# Mutations in an antibody Fv modelled against a Flavobacterium OmpA family protein

The site on this OmpA family protein from an unclassified Flavobacterium poses a mixed chemical problem. A binder must cover nonpolar helical surface, accommodate neighbouring acids and lysines, and satisfy the backbone of a short loop. All structures and effects on affinity come from computational prediction, not measurement.

Target: KIIYFDLDKSFIRPDDALELVKIVDVMEQNPTMEIDVRSHTDCRQTAAYNAALSDRRAKSTMAWLISKGIAKNRLTGKGYGESQLVNDCGCEPTNQSNCSEEQHQANRRSEFIITKL

Starting Fv: VH: DVQLQESGPSLVKPSQTLSLTCSVTGDDIGKTFWSWIRKFPGNRLEYMGYVDDKGSAKYNPSLKSRISITRDTSKNQYYLDLNSVTTEDTATYYCANISGRYWGQGTLVTVSA VL: DIVLTQSPATLSVTPGNSVSLSCRASQSVDIFLHWYQQKSHESPRLLIKYASMRNSGIPSRFSGSGSGTDFTLSINSVETEDFGMYFCQQTNEFPFTFGGGTKLEIK

Predicted structure:
Amino acid sequence: KIIYFDLDKSFIRPDDALELVKIVDVMEQNPTMEIDVRSHTDCRQTAAYNAALSDRRAKSTMAWLISKGIAKNRLTGKGYGESQLVNDCGCEPTNQSNCSEEQHQANRRSEFIITKL
Amino acid sequence: DVQLQESGPSLVKPSQTLSLTCSVTGDDIGKTFWSWIRKFPGNRLEYMGYVDDKGSAKYNPSLKSRISITRDTSKNQYYLDLNSVTTEDTATYYCANISGRYWGQGTLVTVSA
Amino acid sequence: DIVLTQSPATLSVTPGNSVSLSCRASQSVDIFLHWYQQKSHESPRLLIKYASMRNSGIPSRFSGSGSGTDFTLSINSVETEDFGMYFCQQTNEFPFTFGGGTKLEIK
């Protein structure tokens, strides 16, 4: 239930479509379901840059779902920038990280949280 | 369970408007997108268009300005109007949800003088 | 418009044998290719969505594969209830389009 993004990108990758169609299918089968899209970055840019990038990721994710027939009022979404990393790969205070690219990739993501069944 | 049912005339004269209703039960039509699809003699299927969750429609360019798809969420119905029909519009007309999981039974509309 | 070409047009098969039906797109439709079955006097029945995902209630003898331009519907051990028309549909680009169909008939 997580999709991933390339560094500095907000477009939906081809492998993301495989996960997103599962979400479309579940929401079709559960017509009262509403979800919140929570999008994130890794730490390797400014906080302001990452806030904007993660918002674009949330919007791209929601736009994709809407294009496949999910009503807009069933979706909410927000970017969290680098504030909710899934690992210890923070860059602050020096804005650097010694984590691998694979560890940073884990943070470039959108998550899907059920807010109403 | 979601069910769709087409209704309307089975015979329409050339140059008239073909008007069909799709009645939906088991789902709120405001929550997803709804389609009209037709099947011609000879097993050719054509996607005519859909109406989205905001009531906006998108139409197959092959039908140009002849087609209108509208809805009434208070009746849980959506509609097809096809203007200026010819015998080439003779087909079985289906309503369906956007994913194609649910279809009506189809209604044969013949365009003939 | 994206043209979907289905082959063969007619496929005769003895129950118990397996078959594959082909759908080719004139340009990539990614995974947005779906398969329907339509028997005489019935509405289309969605079998496979998104190239390979079996719709709920569809027997496991039906499977789909492919991406991009080349797609296959496989029916393992065909049963007598499987005869009828099979259509592919793309939903990658509007207008959505259907293939011309493959008629599966019992030999």

H: and L: mark the heavy and light chains, and unprefixed residues belong to the target. Numbering is sequential along each chain. Each variant is built from and compared with the parent, the best design so far.

## 1. L:Y50T

L:Y50T is expected to reduce affinity. The parent's CDR-L2 tyrosine rests against V21 on a target helix. The variant cannot be placed reliably, but threonine is probably too short to cover this valine.

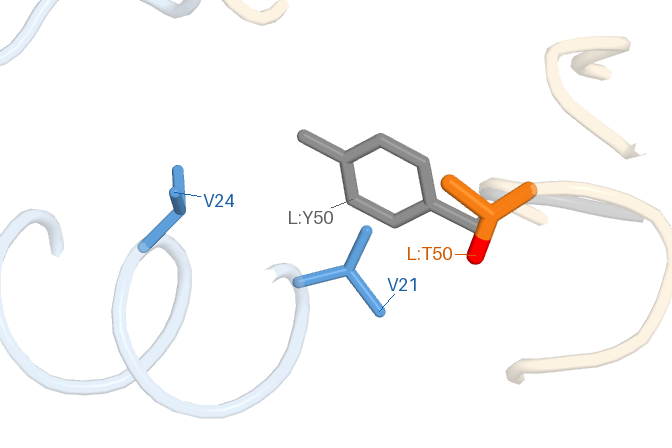
L:Y50T overlaid on the parent's pose near V21 and V24, with the old side chain gray, the new one orange and target residues blue. Dashes in these pictures mark polar contacts in a single prediction; a bond that most other predictions lack is treated as absent in the text.

## 2. L:F32V

Predicted affinity is essentially unchanged by L:F32V. The CDR-L1 phenylalanine lies against W64 and K68, whereas valine only grazes K68. Elsewhere, the L:T91 backbone gains a hydrogen bond to K68 and H:R101 stops packing against E28. These changes may offset one another, and the parent is retained.

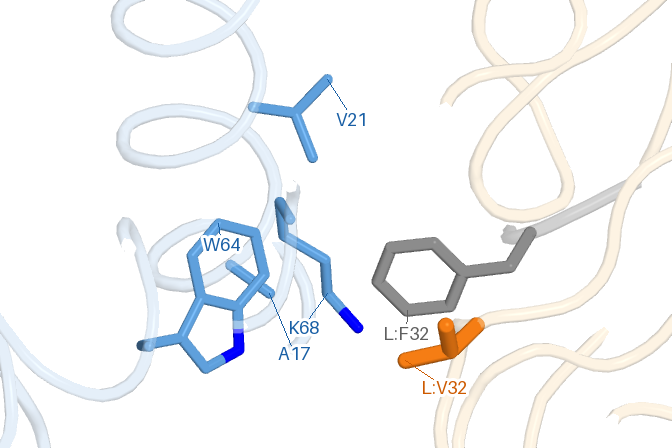
L:F32V with A17, V21, W64 and K68.

## 3. H:I98K + L:I31T + L:F32Y

Together, H:I98K + L:I31T + L:F32Y are expected to lower affinity. In the parent, H:I98 of CDR-H3 brushes K68 and G69, L:I31 covers A17 and L18, and L:F32 meets W64 and K68. No dependable pose emerges. Added polarity over nonpolar surface, or a positive charge near K68, could be responsible.

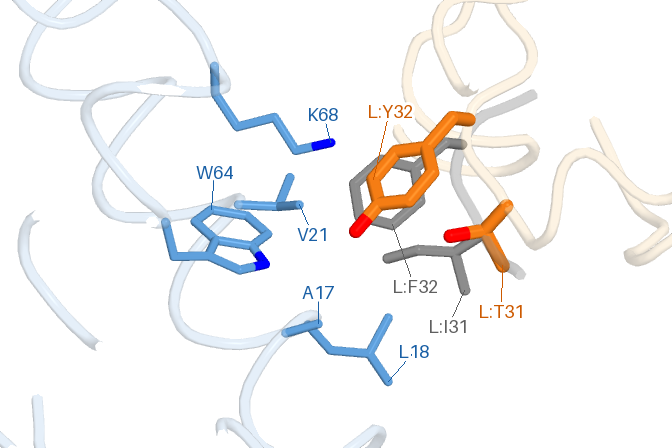
L:F32Y and L:I31T with A17, L18, V21, W64 and K68.

## 4. H:F33S

H:F33S is expected to enhance affinity. The CDR-H1 phenylalanine packs against G69, while serine makes no lasting contact. H:K31 now lies along A71 and N73 and forms a backbone-to-backbone hydrogen bond with K72. H:D53 loses its contacts with A71 and K72, and H:N97 its hydrogen bond to E28. The benefit may therefore come from a resettling of CDR-H1 against the target. This variant becomes the parent.

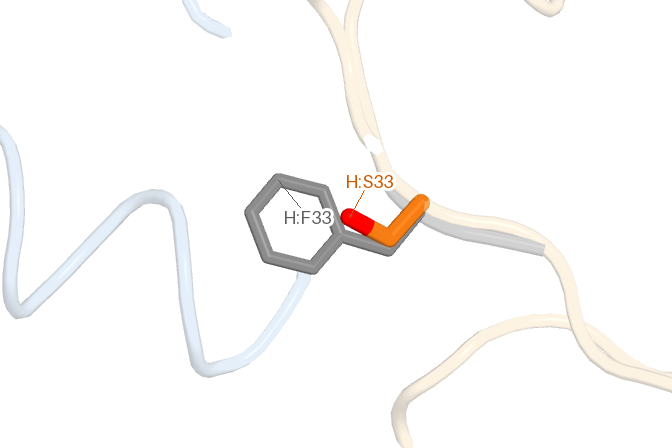
H:F33S with the old binder overlaid on the new pose and no target residue close enough to draw.

## 5. H:G30N

A large loss of affinity is predicted for H:G30N. This CDR-H1 glycine only skims K72, and the variant has no reliable placement, so contacts do not explain the loss. The loop may need a backbone conformation that glycine adopts more easily.

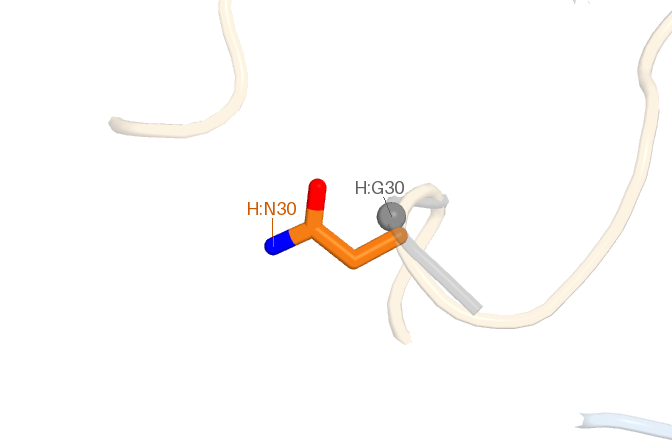
H:G30N overlaid on the parent's pose, with no target residue close enough to draw.

## 6. H:S99R

H:S99R is expected to reduce affinity sharply. The small CDR-H3 serine makes slight contact with E28 and K68. Arginine could in principle pair with E28, but the model finds no convincing arrangement. Crowding or repulsion from K68 is a plausible cause.

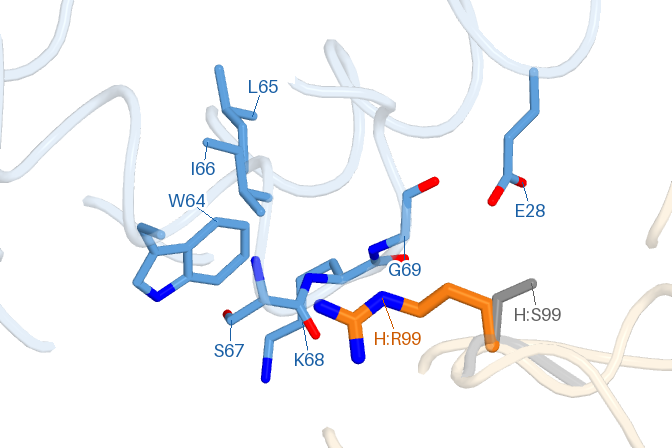
H:S99R overlaid on the parent's pose, with E28 and the stretch from W64 to G69.

## 7. H:I98P + H:R101W + L:K49R

With H:I98P + H:R101W + L:K49R, expected affinity falls steeply. In the parent, H:I98 lightly contacts S67 to G69, H:R101 hydrogen-bonds to the E28 backbone, and the framework residue L:K49 forms salt bridges with D25 and E28. Proline may distort CDR-H3, and tryptophan removes a positive charge beside the acids. The variant's pose is uncertain, and the effects cannot be separated.

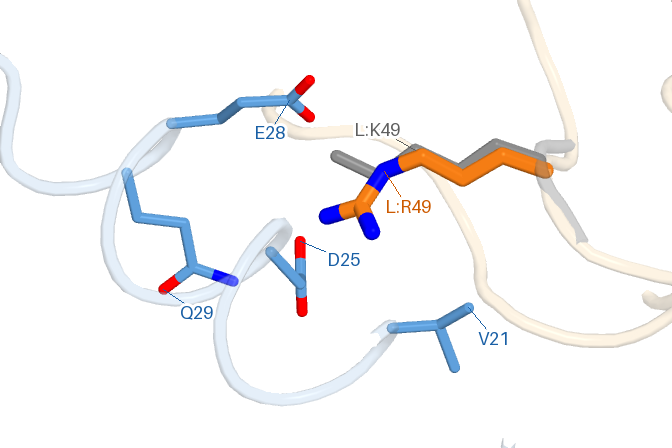
L:K49R overlaid on the parent's pose, with V21, D25, E28 and Q29.

## 8. H:T32M + H:I98H + L:D30K

The combination H:T32M + H:I98H + L:D30K is expected to weaken binding greatly. H:T32 hydrogen-bonds to the G69 backbone in the parent, while H:I98 skims S67 to G69 and L:D30 skims P14. Methionine lacks threonine's hydroxyl, which may matter, but no trustworthy complex is obtained and no single mutation can be blamed.

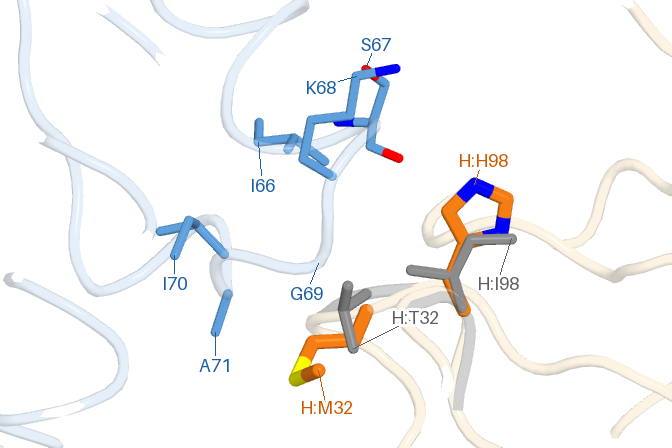
H:T32M and H:I98H overlaid on the parent's pose, with the stretch from I66 to A71.

## 9. H:K31D

An increase in affinity is expected from H:K31D. Aspartate keeps the lysine's packing against A71 and N73 and its backbone bond with K72, and adds packing against K72 and a hydrogen bond to N73. The H:G30 backbone gains a hydrogen bond to K72 and H:T32 gains one to the I66 backbone, although L:F32 stops packing against K68. A short acid probably suits this stretch, which carries K72 and R74, better than another positive charge. The mutation is carried forward.

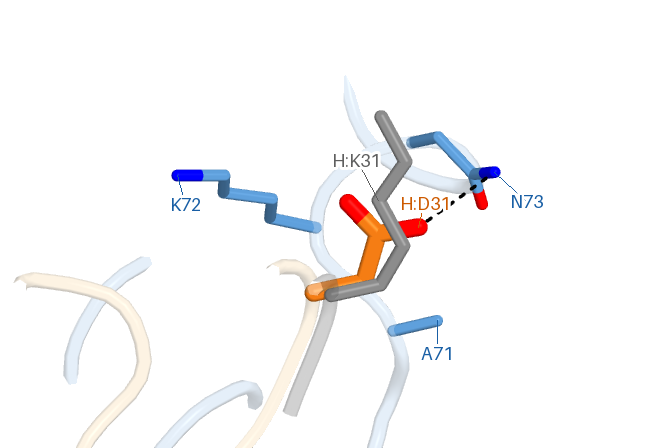
H:K31D with A71, K72 and N73.

## 10. L:E93A

L:E93A is expected to leave affinity about the same. Neither glutamate nor alanine engages the target steadily from this CDR-L3 position, which likely explains the indifference. The parent stays.

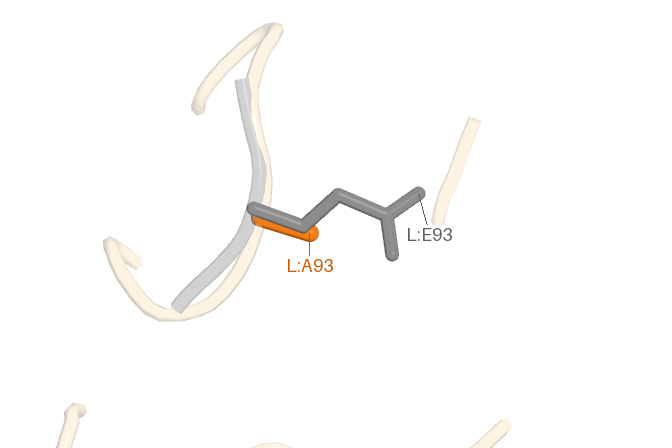
L:E93A, with no target residue close enough to draw.

## 11. L:Y50K

Affinity is expected to drop substantially with L:Y50K. The ring that covers V21 gives way to a flexible, charged chain, and the complex is no longer modelled with confidence. Together with the threonine result, this suggests that V21 needs a broad, largely nonpolar partner.

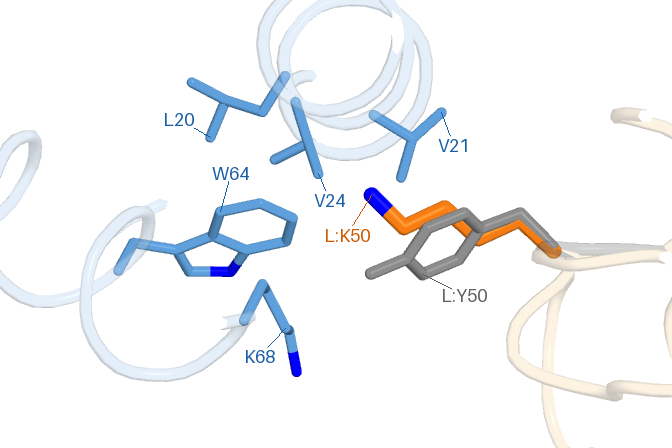
L:Y50K overlaid on the parent's pose, with L20, V21, V24, W64 and K68.

## 12. L:F96Y

No appreciable change in affinity is predicted for L:F96Y. Neither ring makes persistent target contact from CDR-L3, so the added hydroxyl appears to be merely tolerated. The parent is kept.

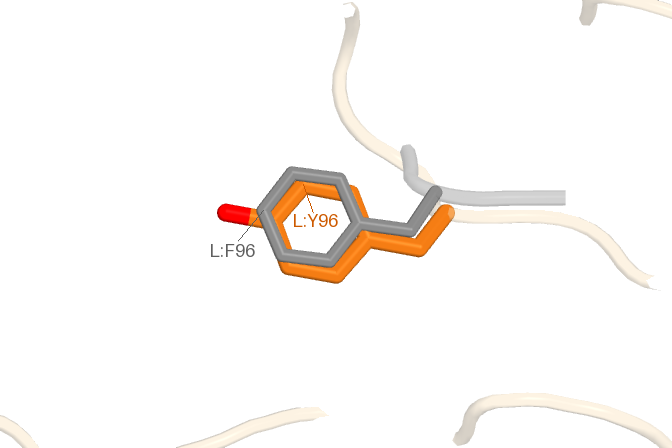
L:F96Y, with no target residue close enough to draw.

## 13. H:G30M + H:D31Q + H:T32Y

H:G30M + H:D31Q + H:T32Y is expected to reduce affinity severely. The parent's CDR-H1 segment hydrogen-bonds to K72, N73 and the I66 backbone, and packs against G69 and A71 to N73. The variant cannot be positioned with any certainty. Larger side chains throughout probably prevent this close approach, though their individual costs are unknown.

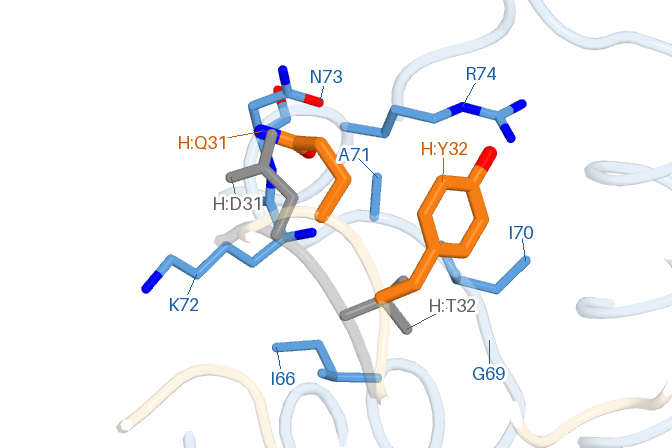
H:D31Q and H:T32Y overlaid on the parent's pose, with I66 and the stretch from G69 to R74.

## 14. L:F32N

L:F32N lowers expected affinity. Phenylalanine packs against A17 and W64 in this parent, and asparagine holds no stable contact. Since valine is tolerated in an earlier parent, nonpolar character may matter more here than the ring itself.

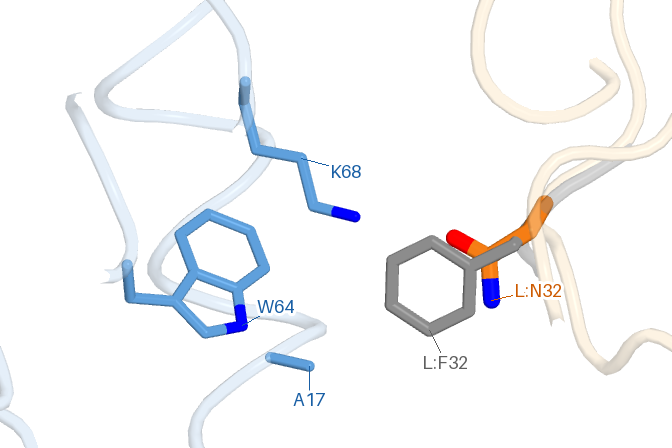
L:F32N with A17, W64 and K68.

## 15. L:K49R

On its own, L:K49R is expected to reduce affinity. Arginine preserves the salt bridges with D25 and E28 but loses the lysine's packing against D25. Charge alone thus seems insufficient, and the broader guanidinium group may fit less well.

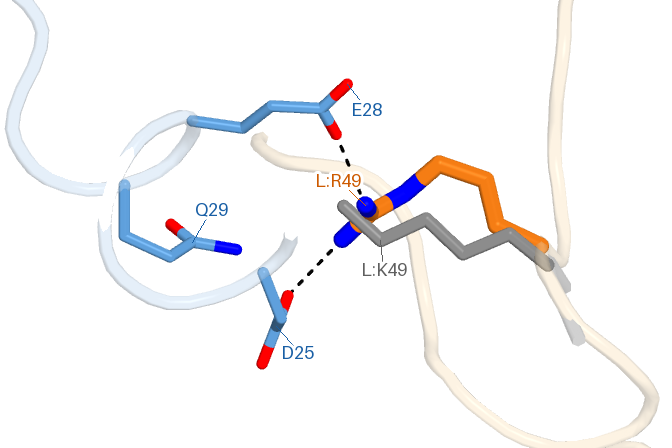
L:K49R with D25, E28 and Q29.

## 16. H:S33F + L:S52N + L:F96Y

H:S33F + L:S52N + L:F96Y is expected to enhance affinity. Where serine makes no steady contact, the restored phenylalanine packs against I66 and S67, rather than G69 as in the starting design. Neither light-chain position contacts the target consistently, before or after. The ring may find a better seat now that H:D31 is present, but its contribution is not isolated, and L:F96Y is neutral only as tested alone. All three mutations are carried forward.

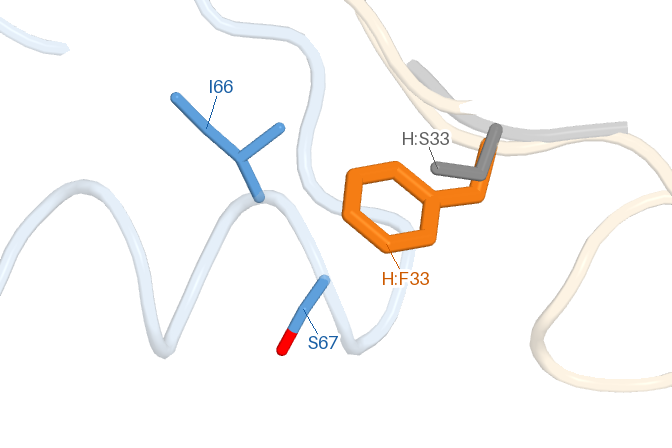
H:S33F with I66 and S67.

## The final design and what the target favors

Variant 16 is the best design overall, differing from the start by H:K31D + L:S52N + L:F96Y. Its predicted affinity is far higher than that of the starting Fv, and its interface is modelled with moderate confidence.

Final Fv: VH: DVQLQESGPSLVKPSQTLSLTCSVTGDDIGDTFWSWIRKFPGNRLEYMGYVDDKGSAKYNPSLKSRISITRDTSKNQYYLDLNSVTTEDTATYYCANISGRYWGQGTLVTVSA VL: DIVLTQSPATLSVTPGNSVSLSCRASQSVDIFLHWYQQKSHESPRLLIKYANMRNSGIPSRFSGSGSGTDFTLSINSVETEDFGMYFCQQTNEFPYTFGGGTKLEIK

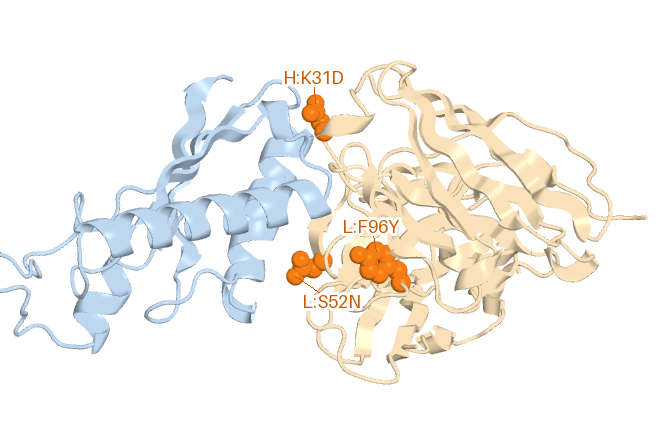
The final complex, with the target pale blue, the binder pale orange and side chains that differ from the start as orange spheres.

Along I66 to N73, the predictions favor a closely fitting CDR-H1, with glycine at H:30, a short acid at H:31 and a threonine at H:32 that hydrogen-bonds to the target backbone. In this setting H:F33 covers I66 and S67, while H:D53 packs against I66 and forms a salt bridge with K72. The ring at H:33 appears to depend on its context.

On the helical face, they favor an aromatic residue at L:50 over V21 and a nonpolar one at L:32 against A17 and W64. L:I31 and L:M53 add cover over L18, V21 and K22, although neither is tested alone. D25 and E28 are better served by lysine than arginine at L:49.

The changes to avoid are small polar or charged replacements at L:50, asparagine at L:32, arginine at H:99 and added bulk across H:30 to H:32. Every variant altering H:I98 is predicted to bind less well, but each carries other mutations. The single changes tried at L:93 and L:96 offer no expected gain.